# Side-chain replacements in a minibinder against a DUF4440 domain-containing protein

The target is a DUF4440 domain-containing protein from Novosphingobium sp. 9U.

Target sequence: MIDAAAALIAKPLVDQFAASWNTHKLIGFDAIFWPDSTFIHRGGDLINGGVEIRNYHSKLHTDPFFATSRLVLTIERARQLAPNVVLVTVRSPAWLGPKQSVEVGSRPTFVITRKNSSWRIAFCQNTELERARQATDDLGLGTQVQR

Starting binder: SEEERARIRAGVRDLMLISGDNEEYLLDAMEEYLTDEQIKDALRAIAEDPDDDDEEIKEKARRLLERVEAR

The predicted pose of the binder on its target:
């Protein structure tokens, strides 16, 4: 279920995440995270801090496989847990490589919080979908696909 | 319900504050989750709120409302 008011709050942040990824320079990426935010990437490592989250993704995009990729984020679920707290579940397919021929996917969860009338991402857990992992393993690309 | 309408109005207002000047994006984002009637209701409520003194957001709501009504 998608609560419309919660989705309206989350939508610009979720869209900016994808837009920033797709610049491959991560332009605008740190503006959508609080400075003390946490990100757990597809491989399970915990990254603390908005700057550190951007730097991780900037380094990832130095690899040509990611530098030519395309990412789409679509809200699957949205709930307002409290006046200042929105929880969303997002579906996040990506197409990697120079021809964007390797499809991977995740289902990240975002916790979005309000401080002083501003909303930003406070936490993201980026869960990898088993089906996408299995597809890359079946093609022998598992060591190339960063988590 | 009245509570749901108030939450939608607040959500639309927050979207407008976060997203800045891109009116096409704003309308597309609203249309993804709201009916045209819900969009018009929220924009009108923002534009006509006597307790809201942010004239910039109220003018933006009027412009967006005109665009929705023109379609």

All structures and binding effects here are computed, not measured, and may be mistaken.

1. Asp14Glu/Glu24Asp increases predicted affinity. In the binder's first helix, Asp14 lies against target Trp119 and hydrogen-bonds to it, while the longer Glu keeps the packing without that bond in this model. Position 24, in the second helix, makes no lasting target contact with either residue. The contacts do not explain the gain, but both replacements are carried forward.

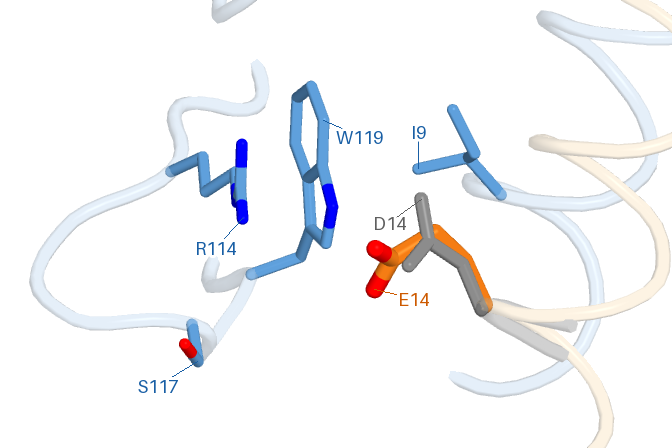
Asp14Glu near target Ile9 and Trp119, with the old side chain gray, the new one orange and target residues blue. The close-ups each come from a single predicted structure, whose polar contacts are dashed; the text follows the consensus of the predictions, so the two can differ.

2. With Ile18His/Tyr33Glu/Leu34Phe, computed binding drops sharply. Beforehand, Ile18 in the first helix rests on target Pro12, Tyr33 in the second covers target Ile2, Ala4, Ala7 and Lys11, and Leu34 in the following loop meets target Leu8. The variant cannot be placed reliably. Putting polar groups on these largely nonpolar surfaces is a plausible cause, although no single replacement can be blamed.

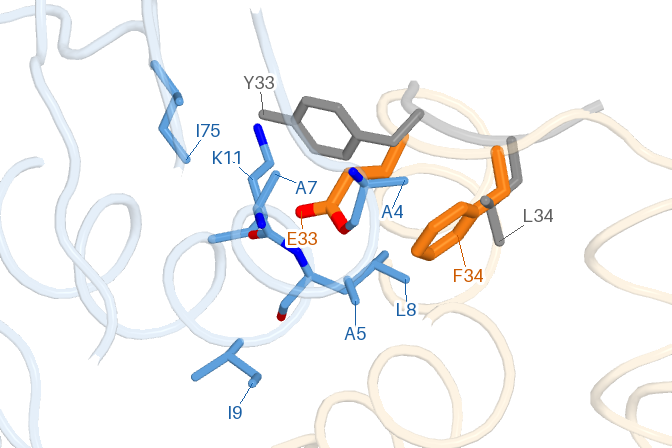
Tyr33Glu and Leu34Phe laid onto the earlier design's pose, near target Ala4, Ala7, Leu8 and Lys11.

3. Leu15Ile/Glu32Asp is inferior by the score to the best design so far. In the first helix, Ile15 keeps leucine's contact with target Pro12 and adds target Leu8. In the second, Asp32 preserves the salt bridge to target Lys11. However, binder Arg7 stops packing against target Ala5, so the branched isoleucine may shift the helix a little.

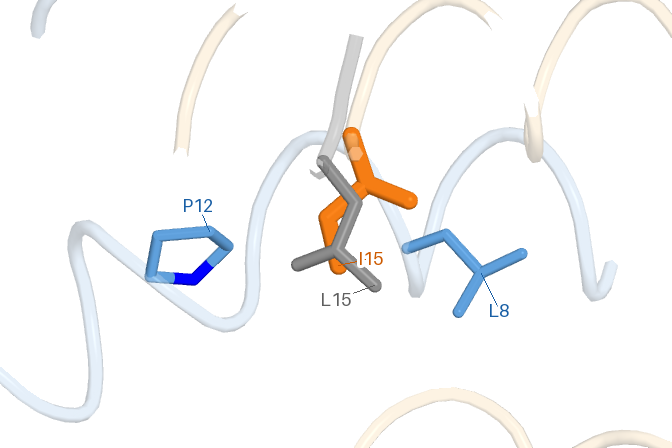
Leu15Ile beside target Leu8 and Pro12.

4. Ala29Phe is expected to reduce affinity greatly. The small Ala29 side chain, in the second helix, sits against target Lys11, and with Phe no dependable binding pose emerges. A rigid aromatic ring is probably too large for this space.

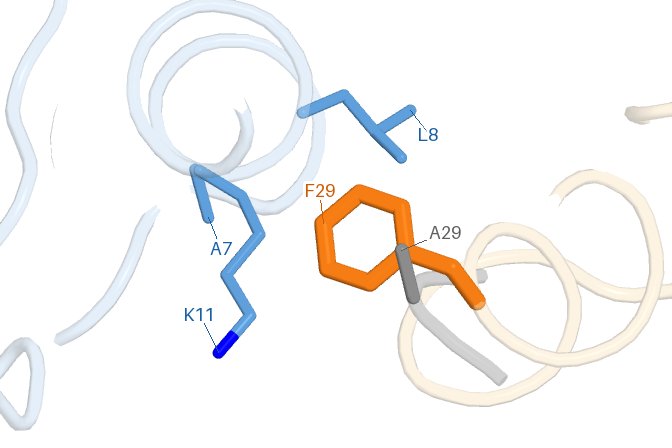
Ala29Phe with target Ala7, Leu8 and Lys11.

5. Predicted affinity falls steeply with Glu32Lys/Tyr33Asn, and the binder's placement becomes uncertain. Both original residues engage target Lys11, Glu32 through a salt bridge and Tyr33 through packing. Lys would bring a like charge to that spot, and Asn is too small to cover the surface under the tyrosine ring. Either could account for the loss.

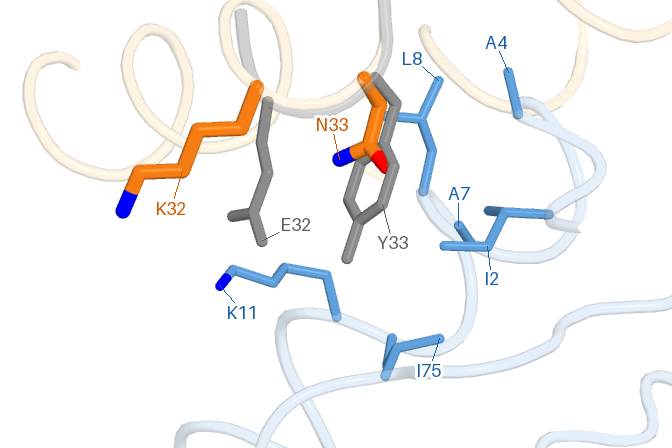
Tyr33Asn and Glu32Lys superimposed on the earlier design's pose, near target Ile2, Ala4, Ala7 and Lys11.

6. Tyr33Arg alone sends computed binding far down. Once more there is no trustworthy pose, and this time position 33 is isolated as the cause. Arginine is long, but it is flexible and positively charged, so it is probably a poor substitute for a ring lying across target Ile2, Ala4, Ala7 and Lys11.

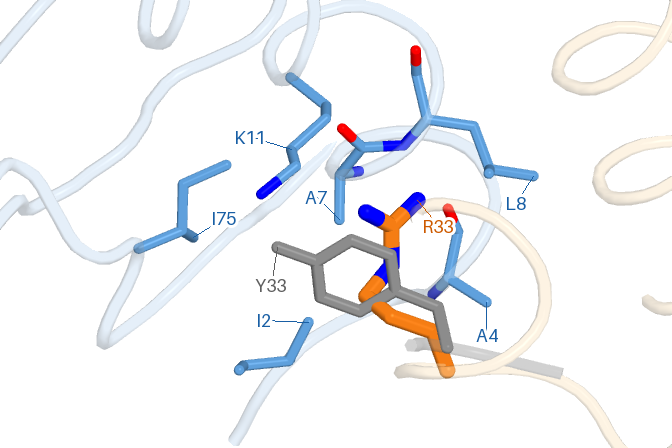
Tyr33Arg laid onto the earlier design's pose, among target Ile2, Ala4, Ala7 and Lys11.

7. Ser19Ala is expected to enhance affinity, and it joins the best design so far. Both residues only graze target Pro12 from the first helix, so no new contact explains the result. Alanine favors a helix more than serine does and may steady this part of the binder.

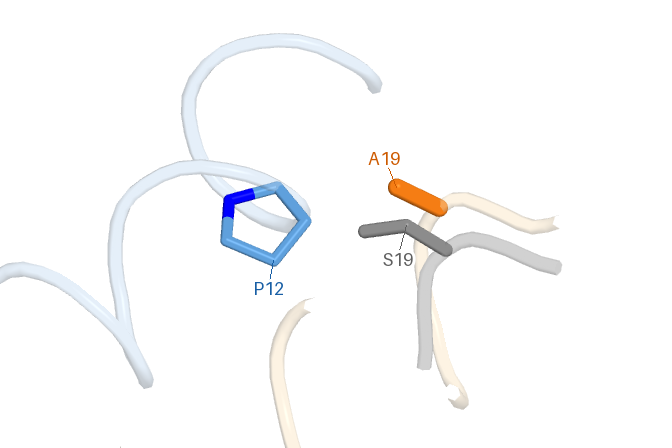
Ser19Ala next to target Pro12.

8. Ile8Tyr/Glu14Ala/Ala19Phe, all in the first helix, is far inferior by the score. Tyr8 packs against target Ala4 and Ala5, and Phe19 against target Pro12 and Gln16, where the old residues made only glancing contact. Binder Tyr33 also gains target Leu8. Ala14, however, hardly reaches target Ile9 and Trp119, on which Glu14 rests in the best design so far. That loss may outweigh the additions, or the new rings may crowd the interface.

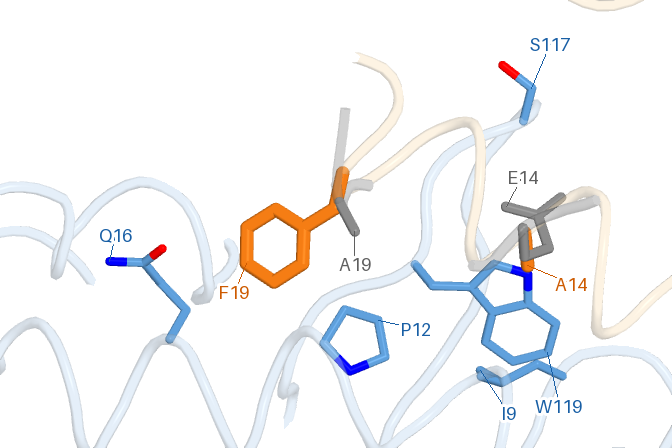
Glu14Ala and Ala19Phe with target Ile9, Pro12, Gln16 and Trp119.

9. Gly11Ala/Leu15Glu/Tyr25Arg/Glu32Ser causes a large decrease in predicted affinity, leaving no reliable pose. In the first helix, Gly11 skims target Ala5, Leu8 and Ile9, and Leu15 lies on target Pro12. In the second, Tyr25 packs against and hydrogen-bonds to target Asp15, and Glu32 pairs with target Lys11. Burying a charge at position 15 or removing the ring at 25 could be costly, but the effects cannot be separated.

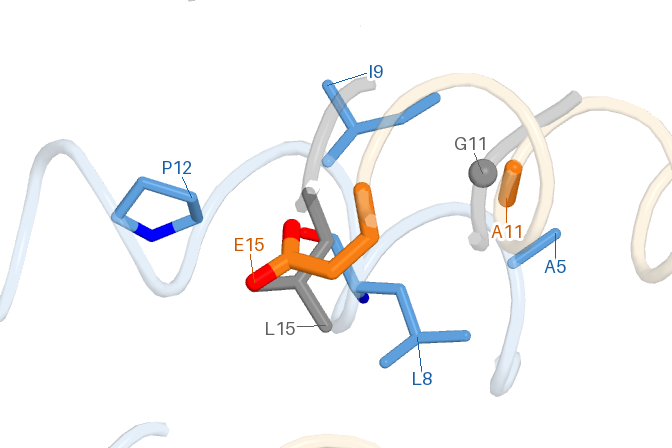
Gly11Ala and Leu15Glu facing target Ala5, Leu8, Ile9 and Pro12.

10. Computed binding goes up with Arg9Ala/Leu26Gln/Ala29Val, and all three replacements are kept. Position 9 in the first helix and position 26 in the second have no persistent target contact before or after. Val29 rests against target Lys11, as Ala did. It may fill that space better without the bulk of Phe, though the other two replacements could contribute through the binder's own fold.

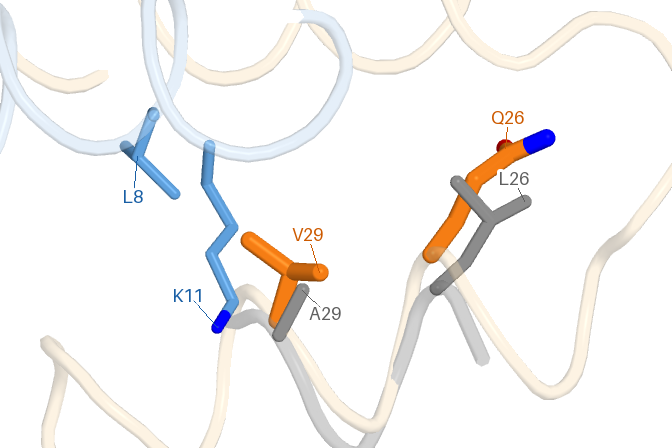
Ala29Val and Leu26Gln, shown with target Leu8 and Lys11.

11. Tyr25Ile decreases predicted affinity markedly. From the second helix, Tyr25 reaches target Pro12 and Asp15 and hydrogen-bonds to the latter. Ile makes no lasting contact, and binder Leu15 also loses its packing on target Leu8. Hydrophobicity alone seems insufficient here, and the tyrosine's reach, its hydroxyl or both probably matter.

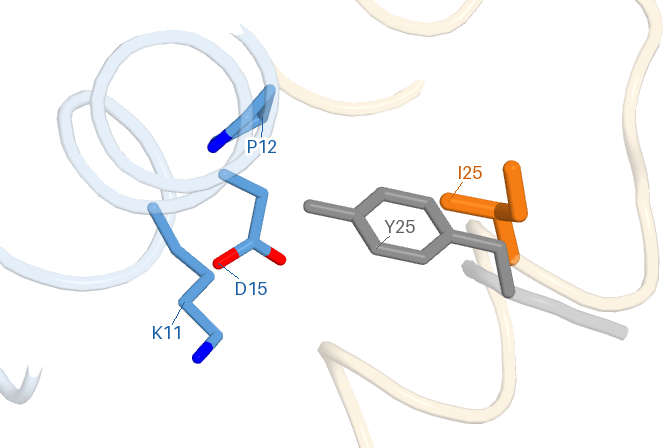
Tyr25Ile near target Lys11, Pro12 and Asp15.

12. Arg7Lys leaves computed binding essentially unchanged and is not adopted. Arg7, in the first helix, forms a salt bridge with target Asp3, hydrogen-bonds to target Gln80 and packs against target Ala5. Lys merely brushes Ala5. These polar links may be worth less than they appear, perhaps because water competes for them.

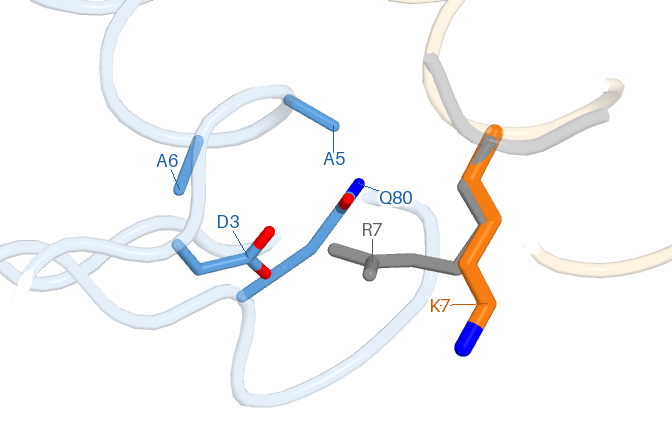
Arg7Lys with target Asp3, Ala5 and Gln80.

13. Glu14Asn/Leu34Phe is expected to reduce affinity substantially. In the best design so far, Glu14 packs against target Ile9 and Trp119 and now shows a hydrogen bond to Trp119. Asn stays on Trp119 and bonds to its backbone, but loses Ile9. Phe34 extends from target Leu8 onto Ala4 and Ala5, and binder Ile18 gains target Leu13. Meanwhile binder Leu15 loses target Leu8, Tyr25 loses target Pro12, and Tyr33 loses target Ile2. The larger ring may displace the binder, or the missing charge at 14 may matter.

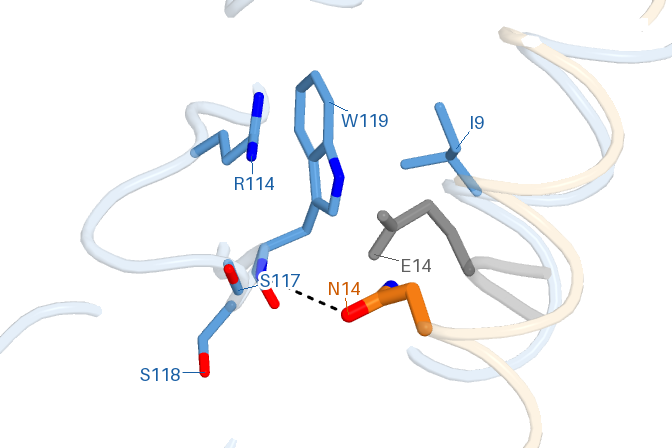
Glu14Asn near target Ile9, Ser117 and Trp119.

14. For Arg7Phe/Glu14Asn/Leu15Ala/Tyr33Phe, computed binding goes down a long way. Phe7 trades arginine's polar links for packing on target Ala5, Ala6, Ile9, Gln80 and Trp119. Asn14 bonds to the backbone of target Ile9 and Trp119, Ala15 scarcely reaches target Leu8 and Pro12, and Phe33 exchanges target Ile2 for Leu8. Binder Ile18 gains target Leu13, but Tyr25 leaves target Pro12 and Glu32 loses its salt bridge. Thinner packing at the center may cost more than Phe7 adds.

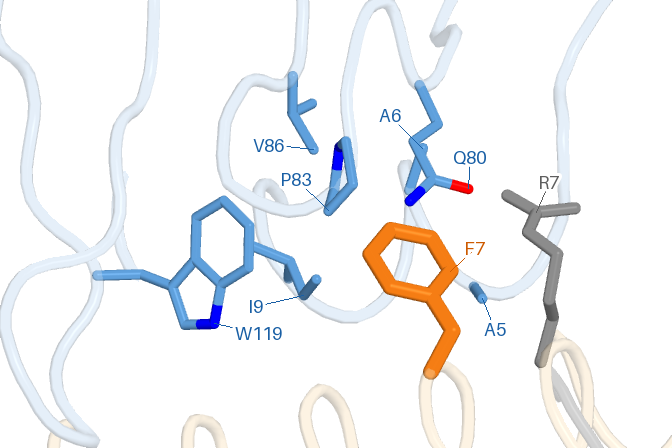
Arg7Phe among target Ala5, Ala6, Ile9, Gln80 and Trp119.

15. Arg7Phe/Ile18Ser/Asp21Pro/Tyr33Phe is inferior by the score. Here Phe7 only grazes target Ala5, so its broad packing in the previous variant seems to depend on context. Ser18 gives up isoleucine's hold on target Pro12 and Trp119, while loop position 21 stays clear of the target. Phe33 keeps target Ile2, Ala7 and Lys11 but loses Ala4, and binder Leu15 comes off target Leu8. Reduced nonpolar packing is a likely cause.

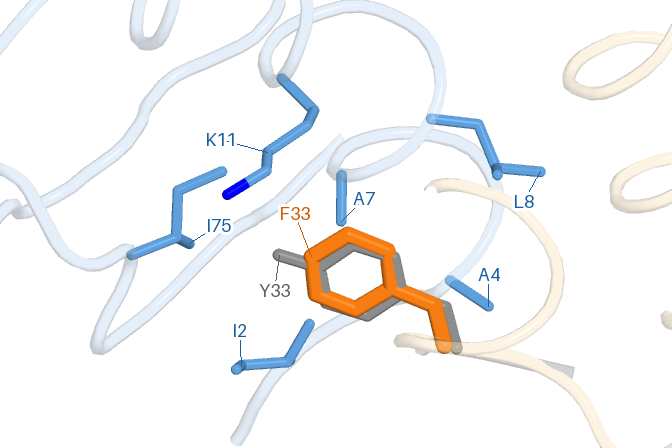
Tyr33Phe beside target Ile2, Ala4, Ala7 and Lys11.

16. Glu14Asp/Leu15Met/Glu32Asp/Leu34Ile increases predicted affinity, and the replacements are retained. Asp14, the starting residue, loses target Ile9 but keeps the packing and hydrogen bond with Trp119. Met15 covers target Leu8 and Pro12 as Leu did. Asp32 no longer forms the salt bridge to target Lys11, and Ile34 only brushes target Ala4 and Leu8. Binder Ile18 gains packing on target Leu13 and a backbone hydrogen bond to target Gln16. Flexible methionine may let the first helix settle more closely, but no replacement is tested alone.

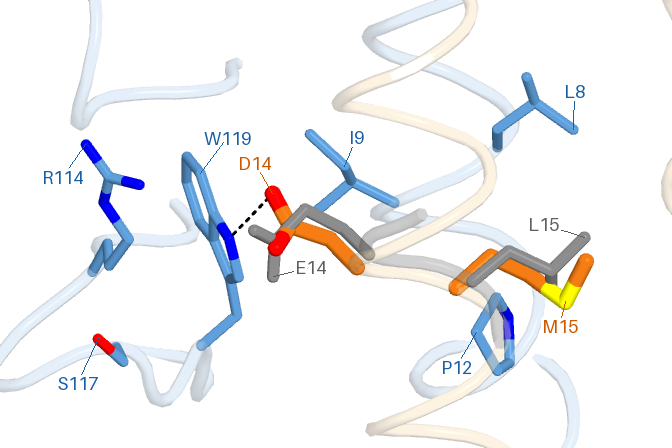
Glu14Asp and Leu15Met with target Leu8, Ile9, Pro12 and Trp119.

This last variant is the best overall, with a confidently modelled interface and a predicted affinity far above that of the starting binder. It differs from the start by Arg9Ala/Leu15Met/Ser19Ala/Glu24Asp/Leu26Gln/Ala29Val/Glu32Asp/Leu34Ile.

Final binder: SEEERARIAAGVRDMMLIAGDNEDYQLDVMEDYITDEQIKDALRAIAEDPDDDDEEIKEKARRLLERVEAR

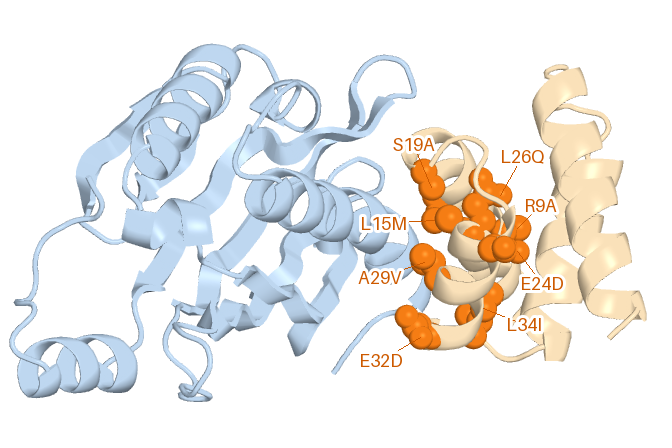
The whole final complex, with the target pale blue, the binder pale orange and side chains that differ from the start as orange spheres.

The predictions favor a binder that covers the target helix from Ala4 to Gln16 and reaches the nearby strand residue Trp119. The clearest preferences are for tyrosine at binder position 25, against target Pro12 and Asp15, and at 33, across target Ile2, Ala4, Ala7 and Lys11. Position 29 suits a small nonpolar residue such as Val or Ala. Evidence from combined replacements points to Asp or Glu at 14 beside target Trp119, Met or Leu at 15 over target Leu8 and Pro12, and Ile at 18 between target Pro12 and Trp119. Alanine is preferred to serine at 19.

The salt bridges appear more negotiable: Lys serves about as well as Arg at binder position 7, and the best design keeps an acidic residue at 32 without a firm link to target Lys11. The predictions argue against Ile at 25, Phe at 29 and Arg at 33 and, less directly, against Phe at 34 or small or polar residues at 15, 18 and 33. Extra contacts from large rings do not rescue the variants that also lose established packing.